The binder, a nanobody, covers an oily patch of its target where two stretches of helix lie near each other, with positively charged side chains around the edges. The target is an MPN domain-containing protein from Pseudomonadota.

Target: MLFIQILPGQYQPAHNDDVIAEATHIYNQYLDRGTSLSSPIEAGKYIKLKLIAYEYEVFMVLFLDNQHRIISCDELFRGTINAANVYPREVVKAALLHNAAAVILAHNHPSGISEASQADISITEKLKSALDLVDITVLDHLVCGSDVYSLKEHGYL

Starting binder: EVQLVESGGGLVQTGGSLRLSCTASGSTFSNLILGWYRQVPGTQYELVAGILDEDTKRYEDSVKGRFTISRDNAKNTLYLQMNSLKPEDTGMYYCAGIDEFTGKMSWGQGTQVTVSS

Co-folded model of the target and the binder:
């Protein structure tokens, strides 16, 4: 059990939100130093920390430069993730405004089911095609349930 | 299905200008994310410029400041204004578009641009 200091020498049990906030703070310090994440797994952990607190579906995009350094991590869509809620033009627009060279796509399933749905696969294909036109690489799409499911590791990218 | 037809290529002297046009038919033009590609002989296709809207464009580094991409949705036409042309700009130029809803990519037949010394 983790504890949080409230005053010098005084501690109370940390809530899950406190633990997540401290982990996110630590990762943000790495990003502020301009350190490139060493692998997609590290980017996935960062994205999972941002997504785990949401009790509804959100779609996030991690924008990366040519050296795979994080430019930004933006929440672009909320609600059930499908073709009606995810607009490729808005993802392309955000990527171009950030001057991204690559992206990692992510969304959560509050149910805890981490496997990608057919809708997840379909929107990933559409986003990849749209971003490829402007030379922006989709490195992965991560589905965050109880575990992280990588569409790239499962051959969909 | 979208049909794309390029025009405006030709022979031009170094330092000259050309304006390429790409007219689309058979689909909703405003749904397209559009770009110009080129192939220099013996090389792979490379993006020259891409456009989502007039505020959201991308240029290959070697053409920045010399080329301008634009689109006119009322005329279903994509443009590439090419200024200060160099021999290394010589190649076959292709209009390309992707329908954001279907993910289907379409290519034109290409227009030749030749820049003489």
């Amino acid at each position: 059990m983790l504890f949080i200091q409230i005053l010098p020498g005084q501690y109370q049990p940390a809530h899950n939100d406190d633990v997540i906030a401290e982990a996110t703070h630590i990762y943000n310090q790495y990003l502020d130093r301009g350190t490139s994440l060493s692998s997609p797994i590290e980017a996935g952990k960062y994205i999972k920390l941002k997504l785990i607190a949401y009790e509804y579906e959100v779609f996030m995009v991690l924008f990366l430069d040519n050296q795979h350094r994080i430019i930004s991590c933006d929440e672009l869509f909320r609600g059930t993730i499908n073709a009606a809620n995810v607009y490729p033009r808005e993802v392309v627009k955000a990527a171009l405004l950030h001057n991204a060279a690559a992206v990692i796509l992510a969304h959560n399933h509050p149910s805890g089911i981490s496997e990608a749905s057919q809708a997840d696969i379909s929107i990933t294909e559409k986003l990849k095609s749209a971003l490829d036109l402007v030379d922006i690489t989709v490195l992965d799409h991560l589905v965050c349930g109880s575990d992280v499911y990588s569409l790239k590791e499962h051959g969909y990218l | 299905e979208v049909q794309l037809v390029e025009s405006g290529g030709g022979l031009v002297q170094t330092g000259g200008s050309l304006r390429l046009s790409c007219t689309a038919s058979g689909s909703t033009f405003s749904n397209l994310i559009l770009g110009w590609y080129r192939q220099v002989p013996g090389t792979q296709y490379e993006l020259v410029a891409g456009i989502l809207d007039e505020d959201t464009k991308r240029y290959e580094d070697s053409v920045k400041g010399r080329f301008t991409i634009s689109r006119d949705n009322a005329k279903n036409t994509l443009y590439l204004q090419m200024n200060s042309l160099k021999p290394e700009d010589t190649g076959m130029y292709y209009c390309a578009g992707i329908d954001e809803f279907t993910g289907k990519m379409s290519w034109g037949q290409g227009t030749q641009v030749t820049v003489s010394s």

Residues are numbered sequentially along each chain as shown, not by an antibody scheme. All the structures and outcomes here are computed, not measured: the effects are read from predicted models, judged at the binding interface.

On the target, the first helical stretch offers Arg89, Val92, Lys93 and Leu96. The second offers Lys126, Ser129, Ala130, Leu133 and Val134, with Asp135 in the loop just after.

In the starting binder, Ile33 in CDR1 sits against the target's Val92 and Leu133. Leu52, Thr56 and Arg58 in CDR2 lie along the first stretch, and Arg58 also bonds to the target's backbone. Ile98 and Glu100 in CDR3 meet Ser129, Ala130, Leu133 and Arg89. From the framework, Tyr37 and Leu47 add contacts around Leu133 to Asp135.

Each trial is compared with the parent, the best design so far. The starting binder is the first parent.

## Trial 1: Ile33 to Leu

This mutation swaps one oily CDR1 side chain for another of the same size but different branching. In the parent, Ile33 rests on the target's Val92 and Leu133.

Binding with Ile33 to Leu is predicted to worsen sharply, so the parent stays. Leu33 leaves both partners and settles on Arg89 and Ala130 instead, while the binder's Ile98 also loses Leu133. The likely problem is shape, since oiliness hardly changes.

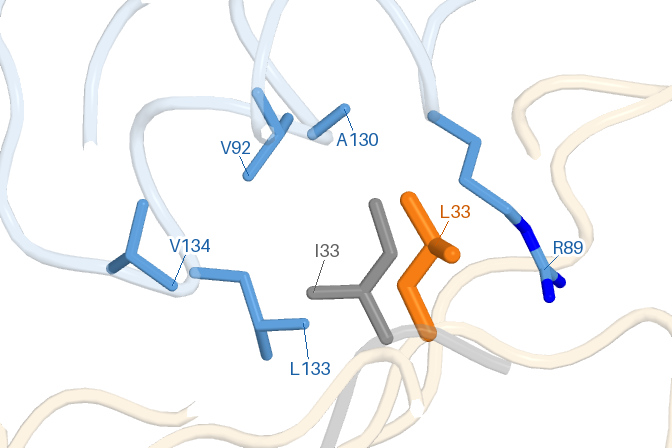
Ile33 to Leu, with the old side chain in gray, the new one in orange, and the target's Arg89, Val92, Ala130, Leu133 and Val134 in blue. The close-ups each come from a single predicted structure, whose polar contacts are dashed; a bond that most other predictions lack is treated as absent in the text.

## Trial 2: Ile33 to Val

The same CDR1 position now takes Val, which is one carbon smaller than Ile. The contacts at stake are again Val92 and Leu133 on the target.

Basically, Ile33 to Val pushes predicted binding far downward, and the parent is kept. The model no longer settles on a trustworthy arrangement, so there are no new contacts to read. A smaller side chain may simply fill the oily spot less well.

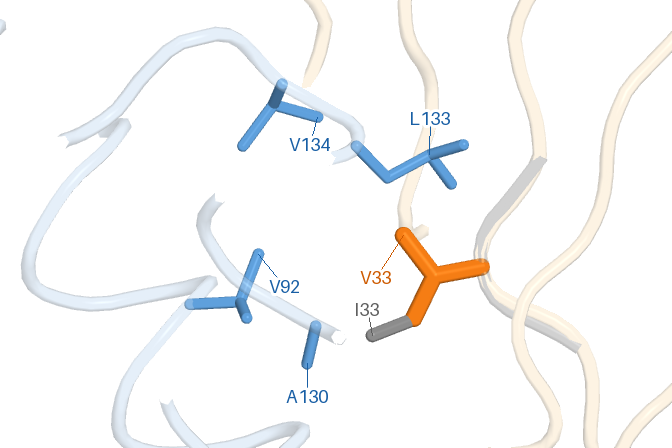
Ile33 to Val, laid onto the parent's pose, near the target's Val92, Ala130, Leu133 and Val134.

## Trial 3: Leu52 to Phe, Glu100 to Asp

Two mutations arrive together. Leu52, in CDR2, lies against the target's Arg89 and Lys93. Glu100, in CDR3, forms a salt bridge with Arg89, and its side chain also hydrogen-bonds to that residue's backbone.

When Leu52 to Phe and Glu100 to Asp are modeled together, the complex with the target is predicted to be strongly destabilized. The parent remains. No reliable pose emerges, so the fault can't be assigned. Phe is bulkier than Leu, and Asp is shorter than Glu; either change could hurt.

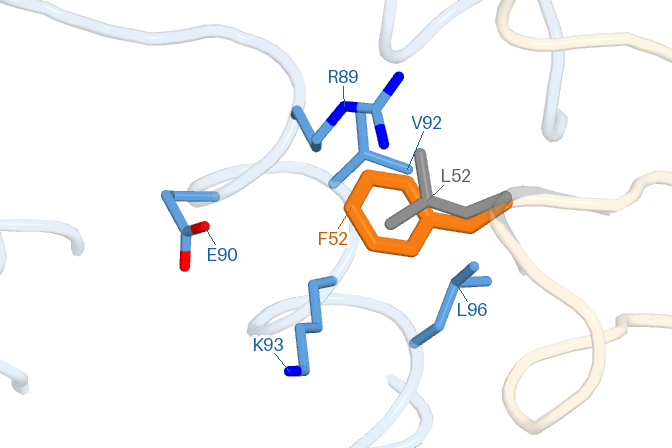
Leu52 to Phe, beside the target's Arg89, Glu90, Val92, Lys93 and Leu96.

## Trial 4: Ser30 to Glu

Ser30 is a small polar residue in CDR1 that only grazes the target's Arg89. Glu brings a longer, negatively charged side chain.

Binding with Ser30 to Glu is predicted to hold, and with no clear gain the parent is unchanged. The new contact is a hydrogen bond to Arg89 from residue 30's backbone, not from the Glu side chain. The added charge therefore has no visible role of its own.

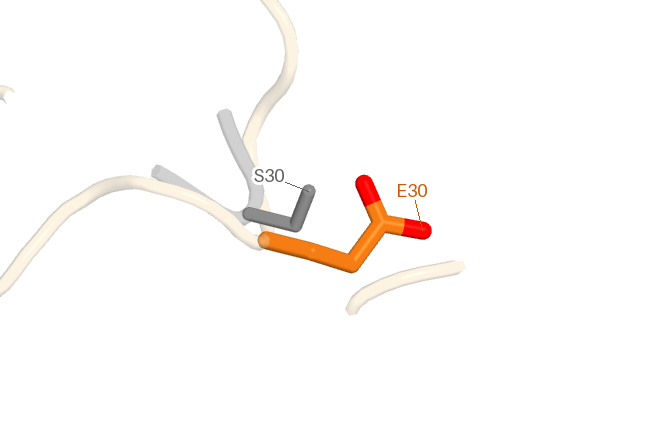
Ser30 to Glu, with no target residue close enough to be drawn.

## Trial 5: Gly103 to Met

Gly103, in CDR3, has no side chain and merely brushes the target's Ser129. Met adds a long, flexible, oily one.

Basically, Gly103 to Met pushes predicted binding upward, and the mutated design becomes the parent. Met103 now lies against Lys126 and Ala130. Arg58 gains a hydrogen bond to Asp135's backbone, though Glu100 loses its bond to Arg89's backbone and Tyr37 its packing on Leu133. The new oily contact probably outweighs those losses.

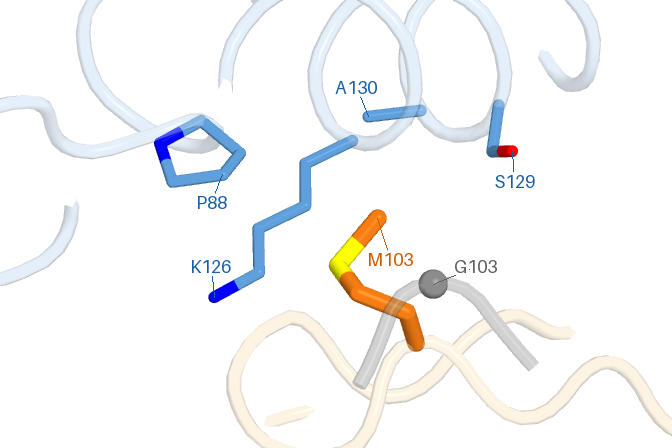
Gly103 to Met, near the target's Pro88, Lys126, Ser129 and Ala130.

## Trial 6: Ile98 to Lys

In the new parent, Ile98 of CDR3 sits on the target's Ser129, Ala130 and Leu133. Lys replaces this oily side chain with a long, positively charged one.

When Ile98 to Lys is modeled, the complex with the target is predicted to be strongly destabilized, so the parent stands. Lys98 does hydrogen-bond to Ser129, but it gives up Ala130 and Leu133. A charge is likely a poor match for a mostly oily spot.

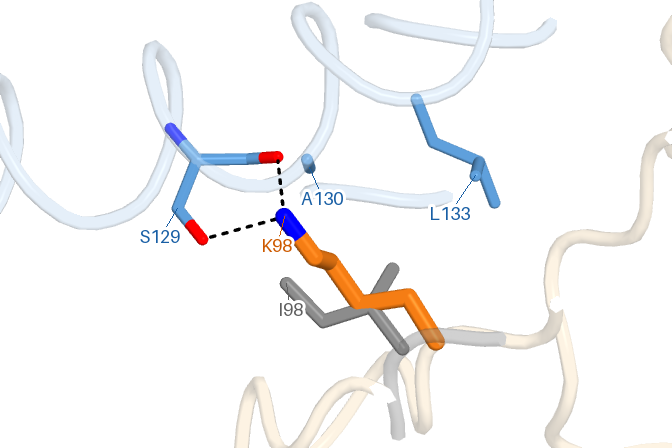
Ile98 to Lys, beside the target's Ser129, Ala130 and Leu133.

## Trial 7: Thr56 to Ala, Arg58 to Lys

Both mutations fall in CDR2. Thr56 touches the target's Leu96 and Leu97. Arg58 lies on Leu96 and Ile136, and its side chain hydrogen-bonds to the backbone of Ala100, Val134 and Asp135.

Binding with Thr56 to Ala and Arg58 to Lys is predicted to improve, and this design becomes the parent. Ala56 keeps Leu96, while Lys58 keeps Leu96 and the bonds to Val134 and Asp135. Some contacts vanish, but the binder's Asp53 gains a salt bridge with Lys93, which may help. The pair's shares can't be separated.

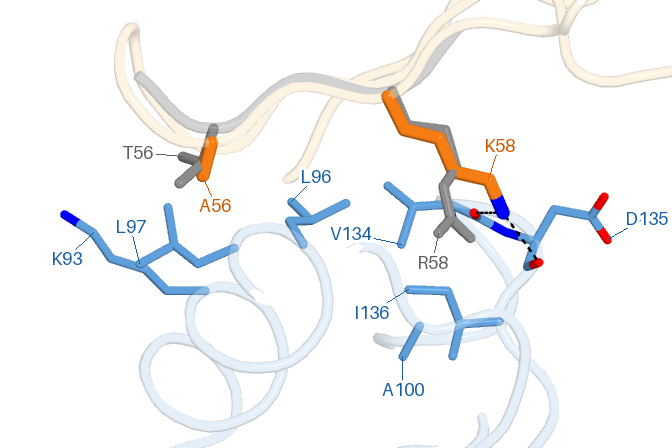
Thr56 to Ala and Arg58 to Lys, around the target's Lys93, Leu96, Leu97, Ala100, Val134, Asp135 and Ile136.

## Trial 8: Ile33 to Val, Lys58 to Tyr

Val returns at position 33, where Ile rests on the target's Val92 and Leu133. Alongside it, Lys58, which touches Leu96 and bonds to the backbone of Val134 and Asp135, becomes the aromatic Tyr.

Basically, Ile33 to Val with Lys58 to Tyr pushes predicted binding far downward, and the parent holds its place. The binder moves to another part of the target, where Val33 meets Lys45 and Leu49 and Tyr58 meets Tyr46. Val33 also failed alone in the starting binder, but Tyr58's share is unknown.

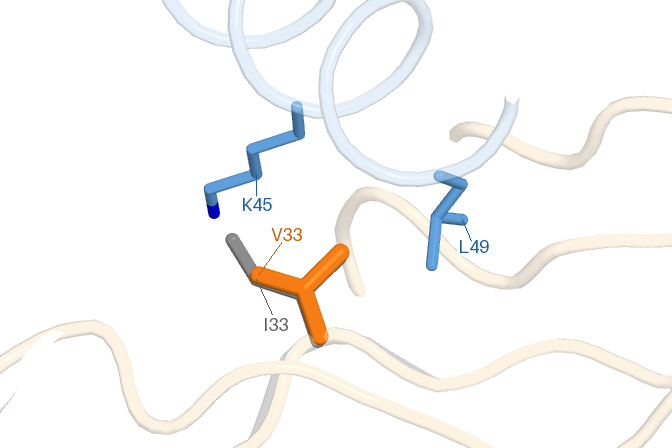
Ile33 to Val, with the old binder laid onto the new pose, near the target's Lys45 and Leu49.

## Trial 9: Ser30 to Glu, Ile33 to Leu

Two CDR1 mutations seen earlier now come together. In this parent, Ser30's backbone hydrogen-bonds to the target's Arg89, and Ile33 sits on Val92 and Leu133.

When Ser30 to Glu and Ile33 to Leu are modeled together, the complex with the target is predicted to be destabilized, and the parent is retained. Leu33 actually touches more: Val92, Ala130, Leu133 and Val134. The backbone bond at position 30 is lost, which may contribute, but the contacts don't fully explain the drop.

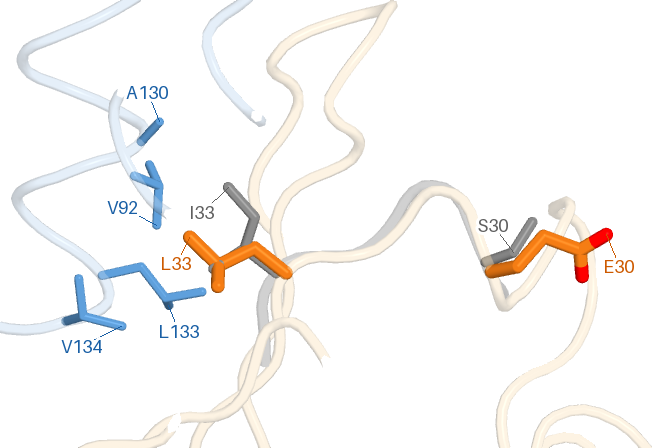
Ser30 to Glu and Ile33 to Leu, near the target's Val92, Ala130, Leu133 and Val134.

## Trial 10: Leu52 to His, Ile98 to Phe

Leu52 lies across the target's Arg89, Val92 and Lys93, and Ile98 sits on Ser129, Ala130 and Leu133. His makes the first position polar; Phe makes the second bulkier and aromatic.

Binding with Leu52 to His and Ile98 to Phe is predicted to worsen sharply, leaving the parent as it was. The model finds no dependable pose. Lost oiliness at 52 and excess bulk at 98 are both plausible causes, and nothing here separates them.

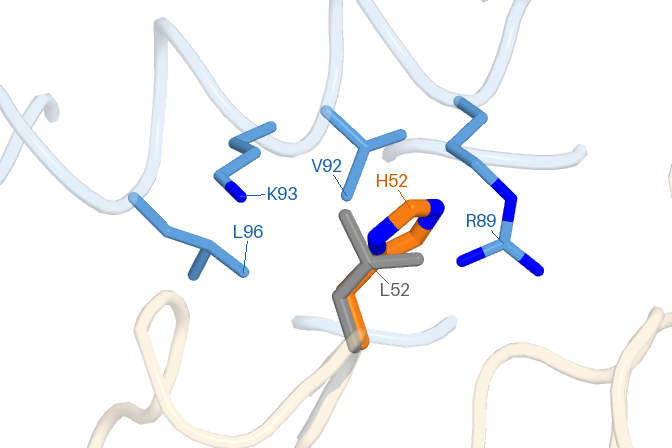
Leu52 to His, laid onto the parent's pose, near the target's Arg89, Val92, Lys93 and Leu96.

## Trial 11: Ser30 to Glu

This mutation now appears alone in the current parent, where Ser30's backbone bonds to the target's Arg89.

Basically, Ser30 to Glu pushes predicted binding nowhere, and the parent carries on. Glu30 keeps the same backbone hydrogen bond. Because the backbone makes that contact, the identity of the side chain probably matters little.

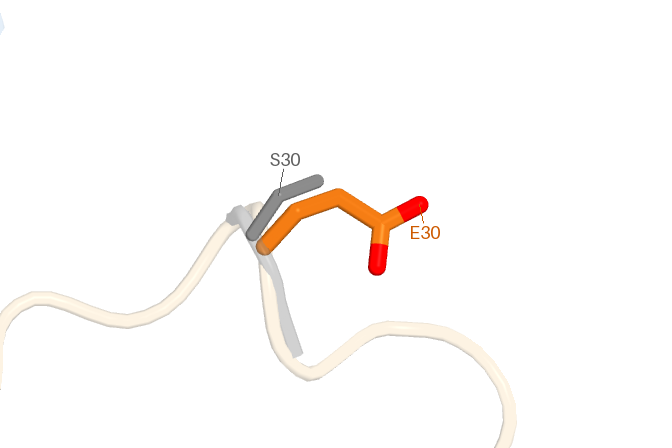
Ser30 to Glu in the current parent, with no target residue close enough to be drawn.

## Trial 12: Ile51 to Asp

Ile51, in CDR2, has only a glancing contact with the target's Val134. Asp is smaller and negatively charged.

When Ile51 to Asp is modeled, the complex with the target is predicted to be destabilized, so the parent persists. Asp51 makes no lasting contact. Leu52 gains Leu96 and a backbone bond to Arg89, yet Ile98 loses Ala130. Replacing an oily residue with a charged one may disturb the loop, but the contacts alone don't settle it.

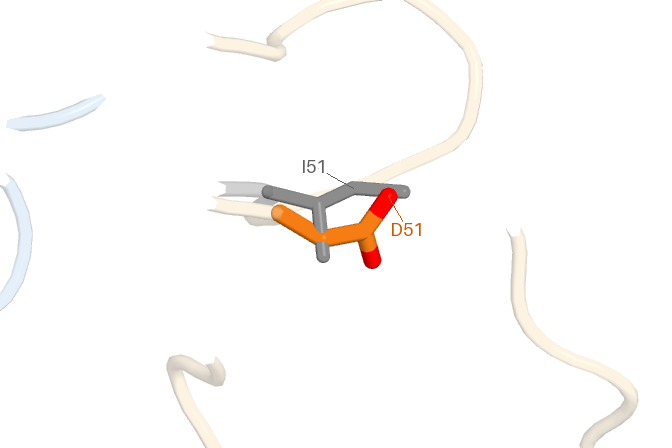
Ile51 to Asp, with no target residue close enough to be drawn.

## Trial 13: Ser30 to Glu, Asp55 to Ile

Ser30 again bonds to the target's Arg89 through its backbone. Asp55, in CDR2, just reaches Leu97, and Ile would make it oily.

Binding with Ser30 to Glu and Asp55 to Ile is predicted to hold, and the parent is not replaced. Glu30 keeps the backbone bond, and Ile55 now rests on Lys93 and Leu97. That extra oily contact brings no clear predicted benefit.

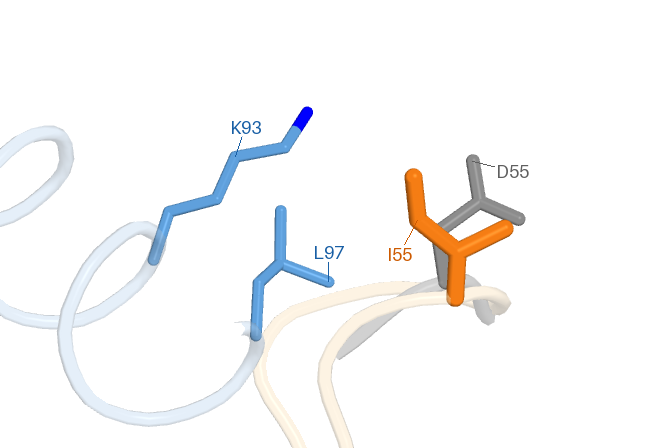
Asp55 to Ile, beside the target's Lys93 and Leu97.

## Trial 14: Asp55 to Thr

At the same CDR2 position, the charged Asp55, lightly touching the target's Leu97, gives way to the neutral Thr.

Basically, Asp55 to Thr leaves predicted binding where it was, and the parent continues. Thr55 has only slight contact with Lys93 and Leu97. The position seems to sit at the rim, where losing the charge costs little.

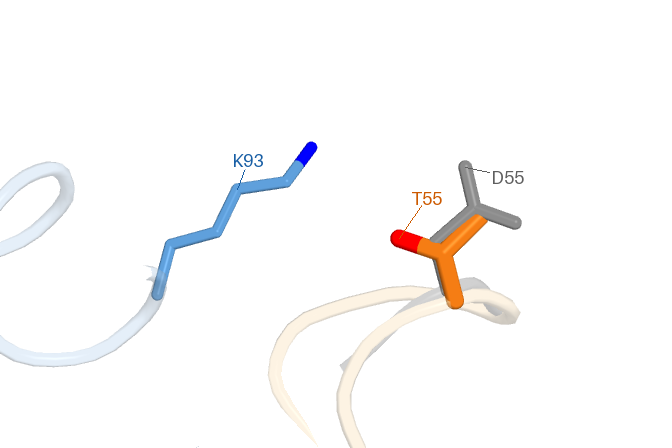
Asp55 to Thr, beside the target's Lys93.

## Trial 15: Asp53 to Tyr

Asp53, in CDR2, forms a salt bridge with the target's Lys93. Tyr is larger, aromatic and uncharged.

When Asp53 to Tyr is modeled, the complex with the target is predicted to be strongly destabilized, and the parent survives. No convincing pose remains. Tyr can't replace the salt bridge, and its bulk may add to the trouble.

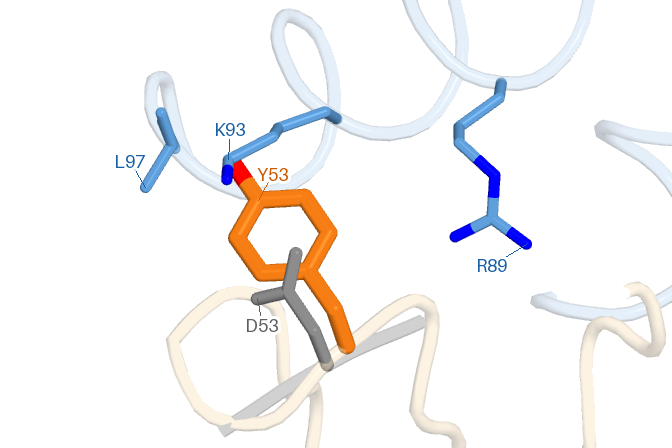
Asp53 to Tyr, laid onto the parent's pose, near the target's Arg89, Lys93 and Leu97.

## Trial 16: Leu34 to Phe, Ala96 to Val

Leu34 in CDR1 and Ala96 in CDR3 each make marginal contact with the target's Leu133. Both mutations add bulk.

Binding with Leu34 to Phe and Ala96 to Val is predicted to worsen, and the parent is kept. Val96 now sits firmly on Leu133, but Ile98 loses Ala130. Added bulk may shift the neighboring residues, though the two mutations can't be told apart.

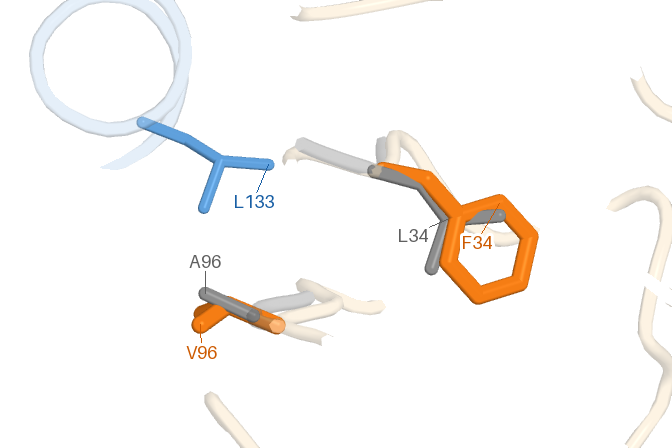
Leu34 to Phe and Ala96 to Val, near the target's Leu133.

## Trial 17: Ile51 to Val, Gly97 to Val

Ile51 skims the target's Val134, and Gly97, in CDR3, skims Leu133. One position loses a carbon; the other gains a side chain.

Basically, Ile51 to Val with Gly97 to Val pushes predicted binding far downward, so the parent stays put. Val51 has no stable contact and Val97 still only skims Leu133. These small changes don't explain so large a drop, nor which mutation causes it.

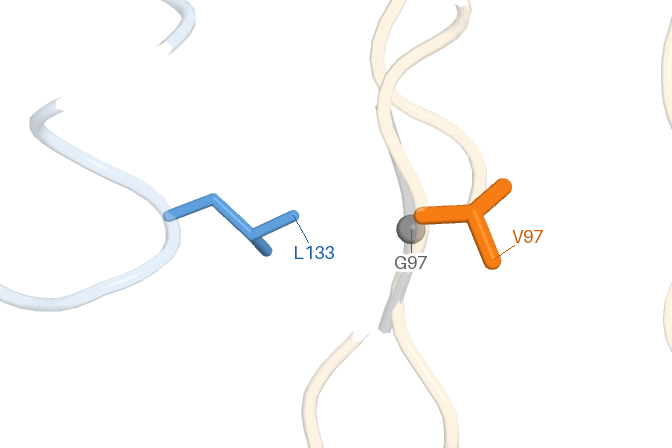
Gly97 to Val, near the target's Leu133.

## Trial 18: Ile51 to Phe

Ile51, with its faint contact to the target's Val134, now becomes the larger, aromatic Phe.

When Ile51 to Phe is modeled, the complex with the target is predicted to be strongly destabilized, and the parent is not displaced. The binder lands elsewhere, with Phe51 just reaching Leu49. Phe is probably too bulky for this position.

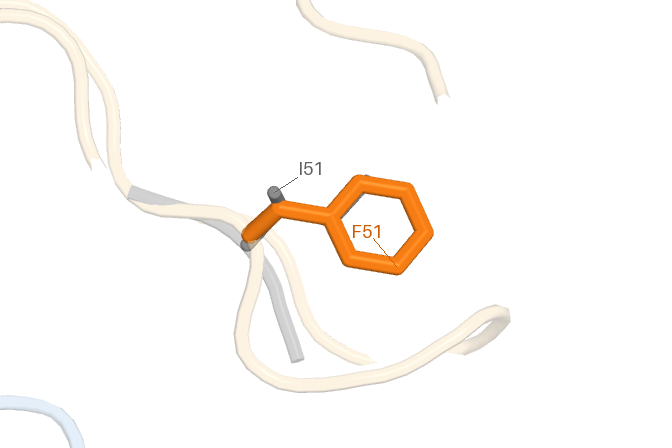
Ile51 to Phe, with the old binder laid onto the new pose and no target residue close enough to be drawn.

## What this target wants from a binder

The overall best is the parent from trial 7: the starting binder with Gly103 to Met, Thr56 to Ala and Arg58 to Lys. It is predicted to bind better than the start.

Final binder: EVQLVESGGGLVQTGGSLRLSCTASGSTFSNLILGWYRQVPGTQYELVAGILDEDAKKYEDSVKGRFTISRDNAKNTLYLQMNSLKPEDTGMYYCAGIDEFTMKMSWGQGTQVTVSS

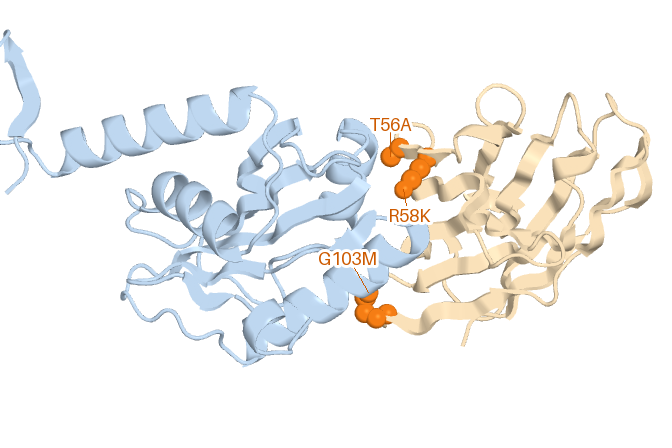
The whole final complex, with the target in pale blue, the binder in pale orange, and the side chains that differ from the start as orange spheres.

The predictions favor an oily center. Position 33 wants Ile against the target's Val92 and Leu133: Leu and Val both fall short, alone and in pairs. Position 98 wants an oily side chain on Ala130 and Leu133; Lys does badly there, while Phe was seen only alongside His52. Leu suits position 52, although Phe and His were each tested only in pairs. At 103, Met's oily reach is favored over Gly.

Around that center, negative charge suits the target's Arg89 and Lys93. Asp53 pairs with Lys93, and Tyr there does badly. Glu100 pairs with Arg89, though its swap to Asp was never isolated. Ala56 and Lys58 are favored as a pair, with Lys58 bonding to the target's backbone.

Avoid changing Ile51, even though it hardly meets the target: Asp and Phe both lower predicted binding, and Val does so alongside Val97. Be wary of extra bulk at 34, 96 and 97, where the evidence comes only from pairs. Positions 30 and 55 look more forgiving, so they offer room for change but little expected gain.